# Designing a minibinder against gluconokinase

Target, gluconokinase: MIILLMGVQGSGKTTVGKALAARLGWDFRDADEFHPAANKAKMAAGIPLTDEDREPWLQAIRAAMDRANAEHRNLVVTCSALKETYRQQLAAPNTTLVWLKGDQQLIASRLALREHHFAKSNLLASQFADLEEPQGAVAIDIHQTVEAIVDEIIRRLQINA

Starting minibinder: QRLAGGMTLEDLMEIWRNNPVWSGYLTEEEWEEMVRDYMEDEDSDSMENLFQLLRLEVRRKMQ

Co-folded model of the target and the binder:
């Protein structure tokens, strides 16, 4: 079984994903670890990635998911996955899409307590503008503790843990 | 420690040093502070988001 956790910056994907994988004894993978060296070099030089740059990145994530299925391994993968076209590439067999859903005001209020809130607020606004709400995802409200979110995922996916 | 994608703080300081697009607008202290803040925020999930935040801060400085 593969769980793909999606959501905007600040939705708790990494915190929830690590806690969920630890609870289940599953492997954890962050989509960021799959960027090719060319993408890393582009970002280091201050150049935004294009959709063409993201194609080999999405392919690498999908290959890891397919390998987990072939080896009968369970996996938690975190990826923002804000657009439907990205989610379609990551729609591997035995995969459940989980959306860590929070409204913009809730997430923004958490950011207002942090330094550099100008940049963080602008990034958040751009991500909500990019977000194409998934129709077939298991949507989980983030206005809960991490433990409660993990319990809800396990319950709704009917995982024997 | 590490950002997701395997970059260390030392790697990110080297990027600042070698790229005038960053060091021309952000002091070493400003860069390190933003990077450490991002690395300590377990809800932050990508190198791409870090560099977008850094680009937005550079844009703010240019105004």
């Amino acid at each position: 079984m593969i769980i793909l956790l999606m959501g905007v910056q600040g939705s708790g994907k990494t915190t929830v994903g690590k806690a969920l994988a630890a609870r289940l004894g599953w492997d954890f993978r962050d989509a960021d670890e799959f960027h090719p060296a060319a993408n890393k070099a582009k970002m280091a030089a201050g150049i935004p990635l294009t959709d063409e740059d993201r194609e080999p990145w999405l392919q690498a994530i999908r290959a890891a998911m397919d390998r987990a299925n072939a080896e009968h391994r369970n996996l938690v993968v975190t990826c923002s996955a804000l657009k439907e076209t990205y989610r379609q590439q990551l729609a591997a067999p035995n995969t459940t899409l989980v959306w860590l859903k929070g409204d913009q005001q809730l997430i923004a209020s958490r950011l207002a307590l942090r330094e550099h809130h100008f940049a963080k607020s602008n990034l958040l606004a751009s991500q909500f503008a990019d977000l194409e709400e998934p129709q077939g995802a298991v949507a989980i409200d983030i206005h809960q503790t991490v433990e409660a979110i993990v319990d809800e995922i396990i319950r709704r996916l009917q995982i024997n843990a | 420690q590490r950002l997701a994608g395997g970059m260390t703080l030392e790697d990110l300081m080297e990027i600042w040093r070698n790229n005038p697009v960053w060091s021309g607008y952000l002091t070493e202290e400003e860069w390190e502070e933003m990077v450490r803040d991002y690395m300590e925020d377990e809800d932050s999930d990508s190198m791409e988001n870090l560099f977008q935040l850094l680009r937005l801060e550079v844009r703010r400085k240019m105004q």

All structures and binding changes here are computed predictions, not laboratory measurements.

## 1. M47R

Binder Met47, in helix 4, lies against target Lys40 and Met43, and its backbone hydrogen-bonds to target Asp32. With M47R, predicted binding is essentially unchanged, so the starting design remains the running best. Arginine keeps these contacts, which may offset placing its positive charge beside Lys40.

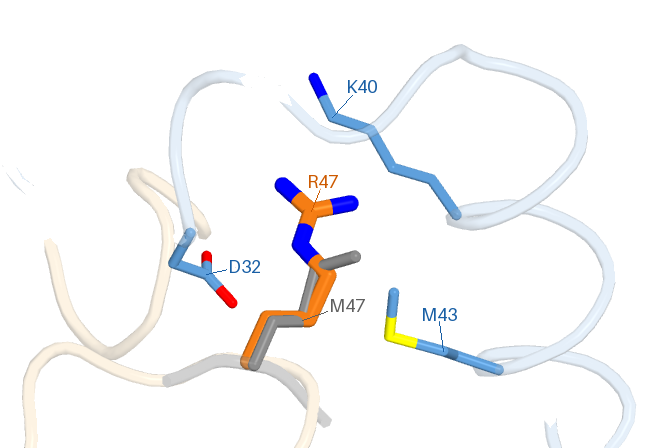
M47R beside target Asp32, Lys40 and Met43, with the old side chain gray, the new one orange and target residues blue. In every panel, a dashed line is a polar contact in that particular model; the text goes by what most predictions agree on, which may be fewer bonds.

## 2. G5A, D41L, F51L

In the binder's loops, Gly5 makes a backbone hydrogen bond to target Lys40, and Asp41 grazes target Arg114. Binder Phe51, in helix 4, covers target Met43 and Ala44. Predicted binding is greatly reduced, and the swaps are dropped. Leu41 reaches target Leu111 and Lys120, but Ala5 loses the hydrogen bond and Leu51 loses Ala44. Either loss could contribute.

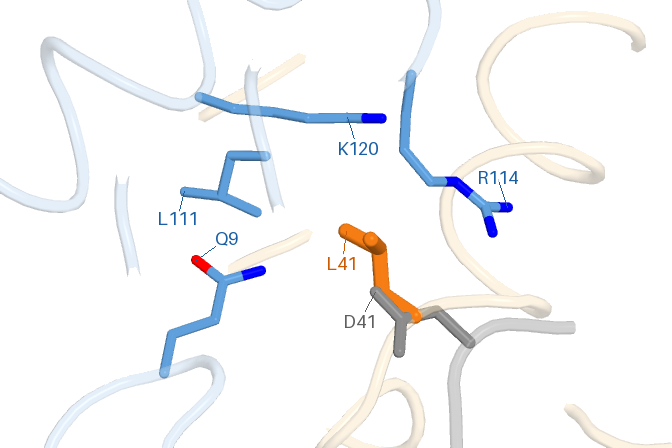
D41L among target Leu111, Arg114 and Lys120.

## 3. L56P

Binder Leu56 rests on target Ala119, Asn122 and Leu123. The swap sharply reduces predicted binding and is discarded. Proline makes no lasting target contact, and binder Arg60 loses target Phe118. Lacking a backbone amide hydrogen, proline probably distorts helix 4 as well as removing hydrophobic packing.

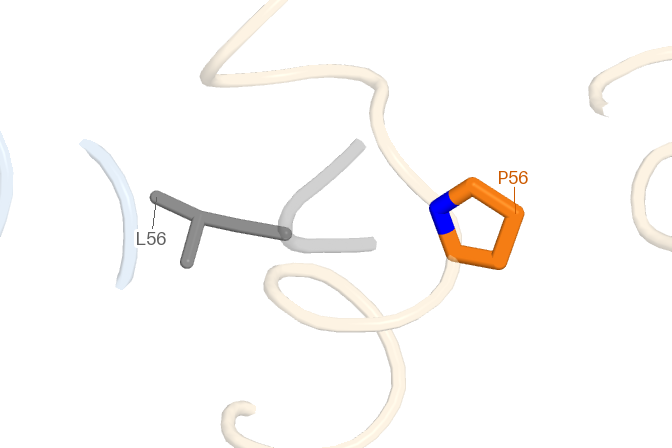
L56P, with the old binder overlaid on the new pose.

## 4. E48F, F51G, E57Q

In binder helix 4, Glu48 forms a salt bridge with target Arg54 and touches Met43 and Leu49. Binder Phe51 covers target Met43 and Ala44, while binder Glu57 skims target Ala119. Predicted binding is greatly reduced, and the running best stands. No reliable binding arrangement emerges, so the new contacts are unknown. Losing the salt bridge or the ring at position 51 is a plausible cause.

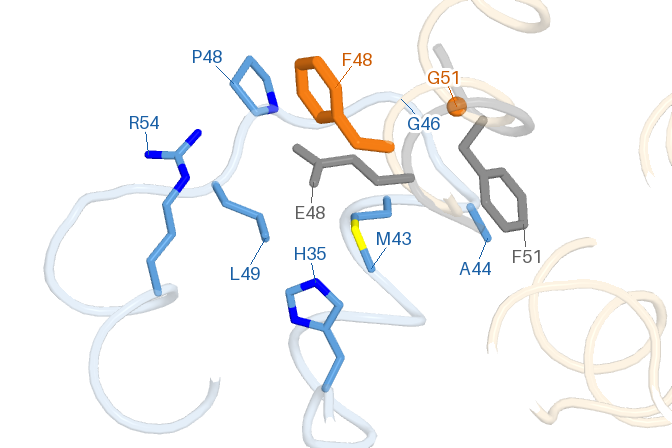
E48F and F51G near target Met43, Ala44, Leu49 and Arg54.

## 5. N49E, F51I, R60Y

Along binder helix 4, Asn49 hydrogen-bonds to target Gln9 and Gln127, Phe51 meets target Met43 and Ala44, and Arg60 leans on target Phe118. Together the swaps strongly reduce predicted binding, and none is kept. The binder cannot be placed with confidence, so contacts offer no explanation, though replacing Phe51 is again a suspect.

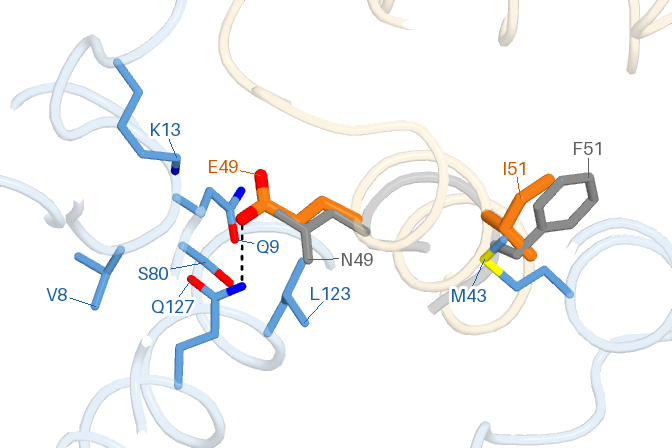
N49E and F51I near target Gln9, Met43, Leu123 and Gln127.

## 6. M34L, E42P, N49D

Binder Met34, in helix 3, touches target His116, and loop residue Glu42 makes a backbone hydrogen bond to target Thr15. Binder Asn49 contacts target Gln9, Leu123 and Gln127. Predicted binding is improved, making this design the running best. Leu34 keeps His116, Asp49 keeps Leu123 and Gln127, and Pro42 only brushes target Thr14 and Thr15. These contacts do not explain the gain. Proline may stiffen the loop, but no swap is isolated.

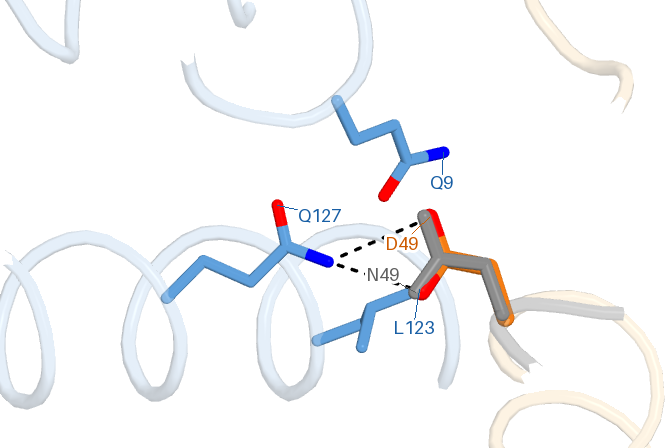
N49D beside target Gln9, Leu123 and Gln127.

## 7. N19A

Binder Asn19 sits in a loop, just within reach of target Ala44 and Ala45. Predicted binding is about the same with alanine, and the swap is not adopted. Ala19 still grazes Ala44, suggesting that the amide contributes little.

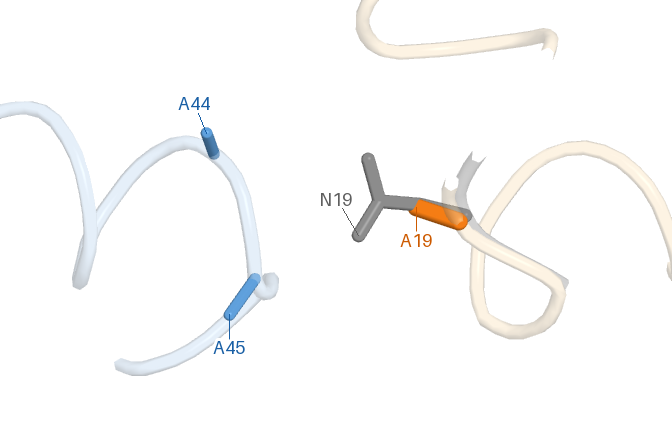
N19A near target Ala44 and Ala45.

## 8. D49A

Binder Asp49 touches target Leu123 and hydrogen-bonds to target Gln127. D49A leaves predicted binding effectively unchanged, so Asp49 stays. Alanine keeps only Leu123, while binder Tyr38 and Ser44 gain hydrogen bonds to target Gln9. The Gln127 bond appears dispensable or easily compensated.

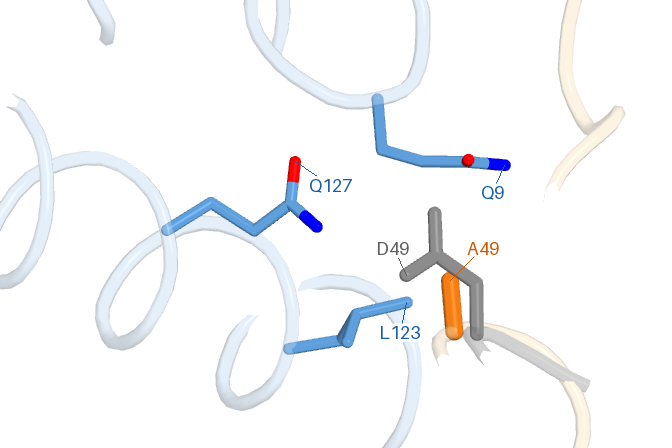
D49A beside target Gln9, Leu123 and Gln127.

## 9. D43N, M47F, E48M

Binder loop residue Asp43 touches target Gly12 and hydrogen-bonds to Thr15. Binder Met47 lies against target Asp32, Lys40 and Met43, and binder Glu48 pairs with target Arg54. This design has greatly reduced predicted binding and is set aside. Asn43 shifts to target Gly10, Phe47 keeps the same partners, and Met48 adds target His35 and Trp57 but loses the salt bridge. Extra packing may be a poor substitute for two negative charges.

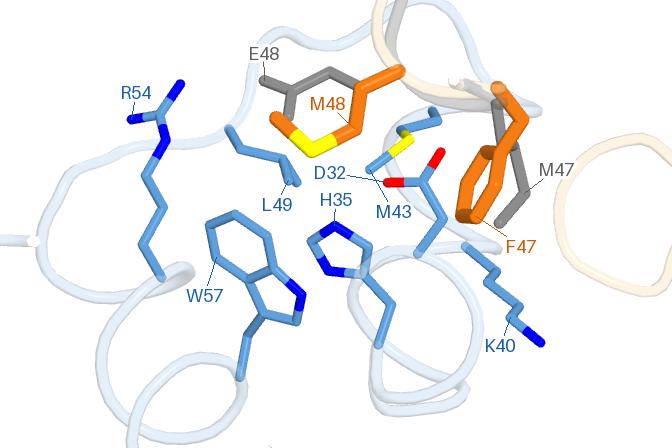
E48M and M47F among target Asp32, Lys40, Met43 and Arg54.

## 10. W22L

Binder Trp22, in helix 2, hydrogen-bonds to the backbone of target Ala44 and lies over target Gly46. Leucine reduces predicted binding by a wide margin, so tryptophan is retained. The modelled complex is too uncertain to assign contacts. Leucine lacks both the indole NH donor and the flat ring, which probably help anchor the binder.

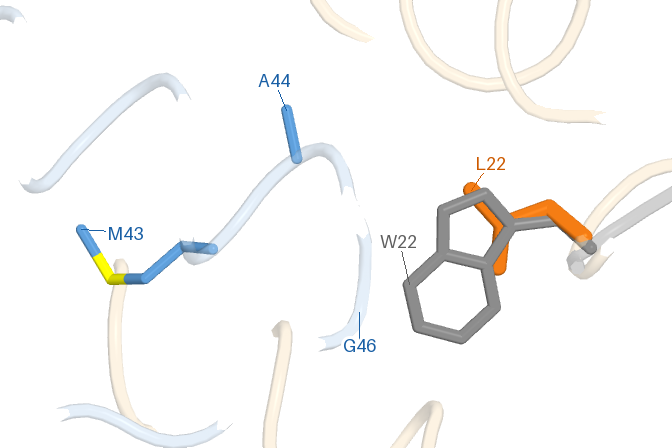
W22L near target Met43, Ala44 and Gly46.

## 11. R60Y

Late in helix 4, binder Arg60 leans on target Phe118. Predicted binding is practically unchanged, and the running best stands. Tyrosine meets the same ring, suggesting that this contact needs no positive charge.

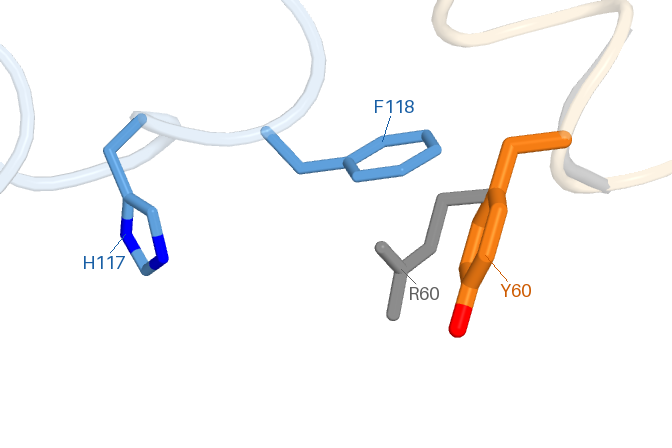
R60Y beside target His117 and Phe118.

## 12. M47E

Binder Met47 rests against target Asp32, Lys40 and Met43. Glutamate improves predicted binding, and M47E joins the running best. Glu47 keeps the backbone hydrogen bond to Asp32 and trades packing for a salt bridge with Lys40. Binder Ser46 and Glu48 also gain hydrogen bonds to target Asp32 and His35, respectively. Complementing the lysine's charge, which neither methionine nor arginine can do, is the likely benefit.

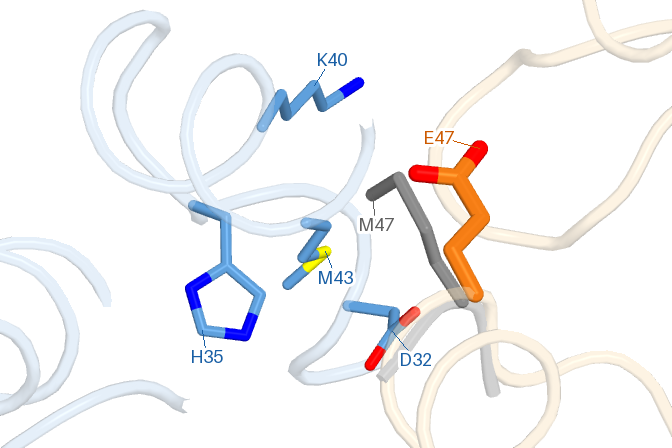
M47E among target Asp32, His35, Lys40 and Met43.

## 13. I15V, F51V, L56T

Binder Ile15, in helix 1, touches target Ala44. In binder helix 4, Phe51 covers target Met43 and Ala44, and Leu56 meets target Asn122 and Leu123. With these smaller side chains, predicted binding is greatly reduced, and none is carried forward. Val15 keeps its contact, but Val51 loses Ala44, Thr56 loses Leu123, and binder Glu47 loses its salt bridge. Less hydrophobic bulk probably loosens the seating of helix 4.

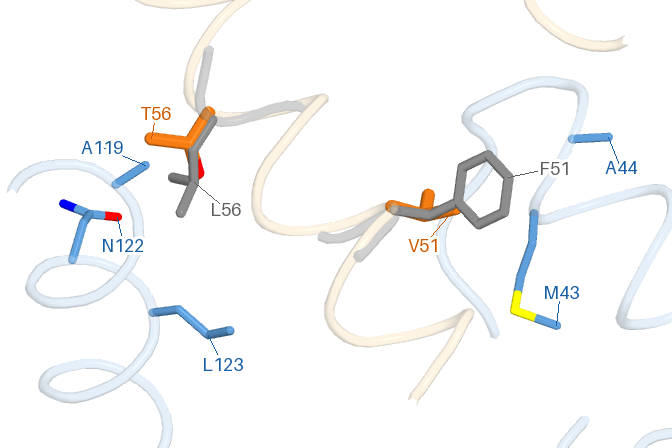
L56T and F51V near target Met43, Ala44, Asn122 and Leu123.

## 14. D49Q

In the running best, Asp49 hydrogen-bonds to target Gln127. Glutamine leaves predicted binding roughly unchanged and is not adopted. It rests against target Gln9 and Leu123 instead. As with alanine, neither the charge nor the hydrogen bond seems essential.

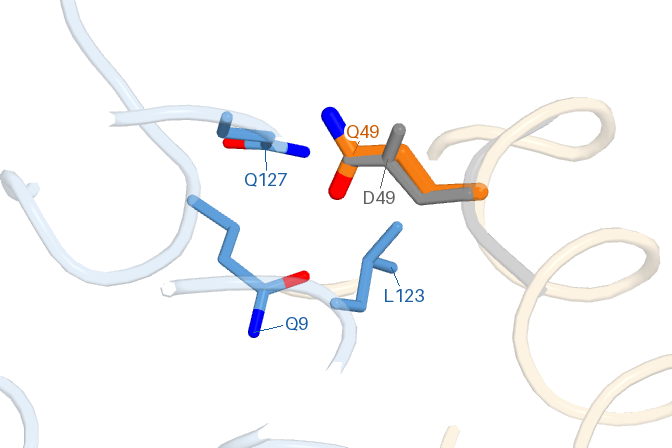
D49Q beside target Gln9, Leu123 and Gln127.

## 15. N19M, E33T, E47R

Binder Asn19 skims target Ala44 and Ala45, binder Glu33 in helix 3 sits near the like-charged target Glu115, and binder Glu47 pairs with target Lys40. Predicted binding is reduced, so the swaps are dropped. Met19 touches Ala45 and Thr33 removes one like-charge pairing, but Arg47 creates another with Lys40. Losing the salt bridge is a likely cost, though the other swaps may contribute.

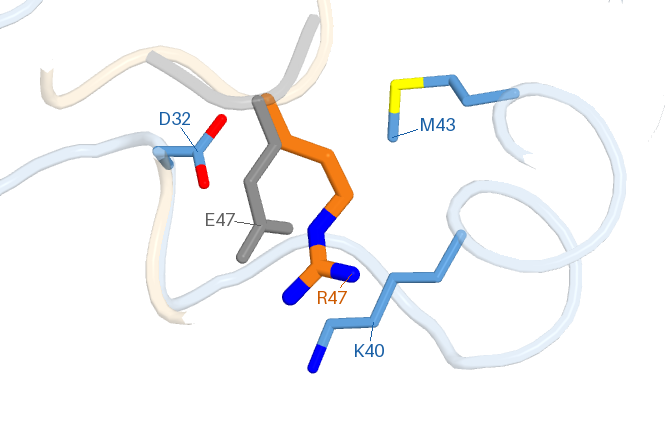
E47R beside target Asp32, Lys40 and Met43.

## 16. L34M, E47M, R55M

Binder Leu34 touches target His116, binder Glu47 pairs with target Lys40, and binder Arg55 in helix 4 lies along target Gly46 and Pro48. The three methionines reduce predicted binding and are not kept. Met34 retains His116, Met47 exchanges the salt bridge for packing, and Met55 loses Pro48. Undoing M47E probably explains at least part of the decline.

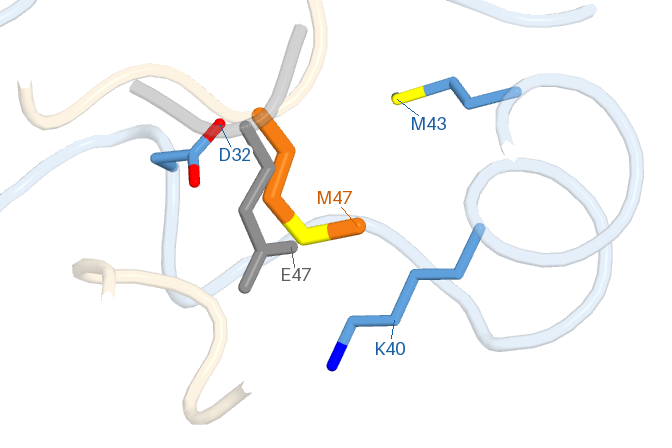
E47M beside target Asp32, Lys40 and Met43.

## What the predictions favor

Design 12 is the overall best. It carries M34L, E42P, M47E and N49D, and its predicted binding is greatly improved over the start, with a confidently modelled interface.

Final minibinder: QRLAGGMTLEDLMEIWRNNPVWSGYLTEEEWEELVRDYMEDPDSDSEEDLFQLLRLEVRRKMQ

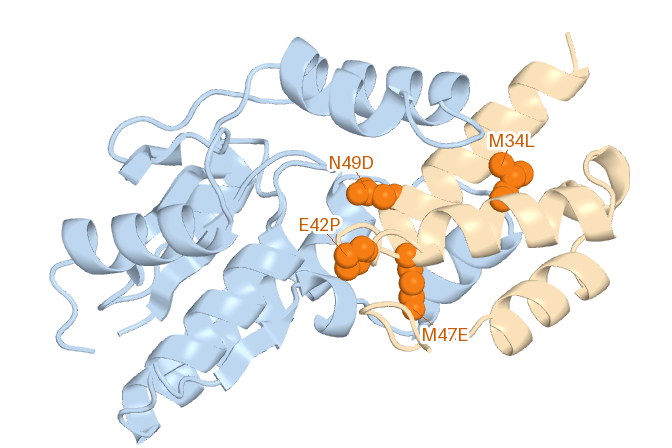
The final complex, with the target pale blue, the binder pale orange and side chains that differ from the start as orange spheres.

The predictions favor a binder whose helix 4 combines acidic and bulky hydrophobic side chains. Glu47 pairs with target Lys40, a preference supported by a single swap. Binder Glu48 pairs with target Arg54, and loop residue Asp43 hydrogen-bonds to target Thr14 and Thr15, though both are changed only alongside other swaps.

Binder Trp22 supplies a ring and a hydrogen-bond donor at target Ala44 and Gly46, while binder Leu56 provides hydrophobic bulk against target Asn122 and Leu123. An aromatic ring at binder position 51 appears to suit target Met43 and Ala44: every design replacing Phe51 has greatly reduced predicted binding, although none changes it alone.

Binder positions 19, 49 and 60 are more tolerant, and Leu34 and Pro42 belong to a favorable combination without individual evidence. The predictions argue against proline at position 56, against shrinking the hydrophobic anchors, and against removing the negative charges that face target Lys40 and Arg54.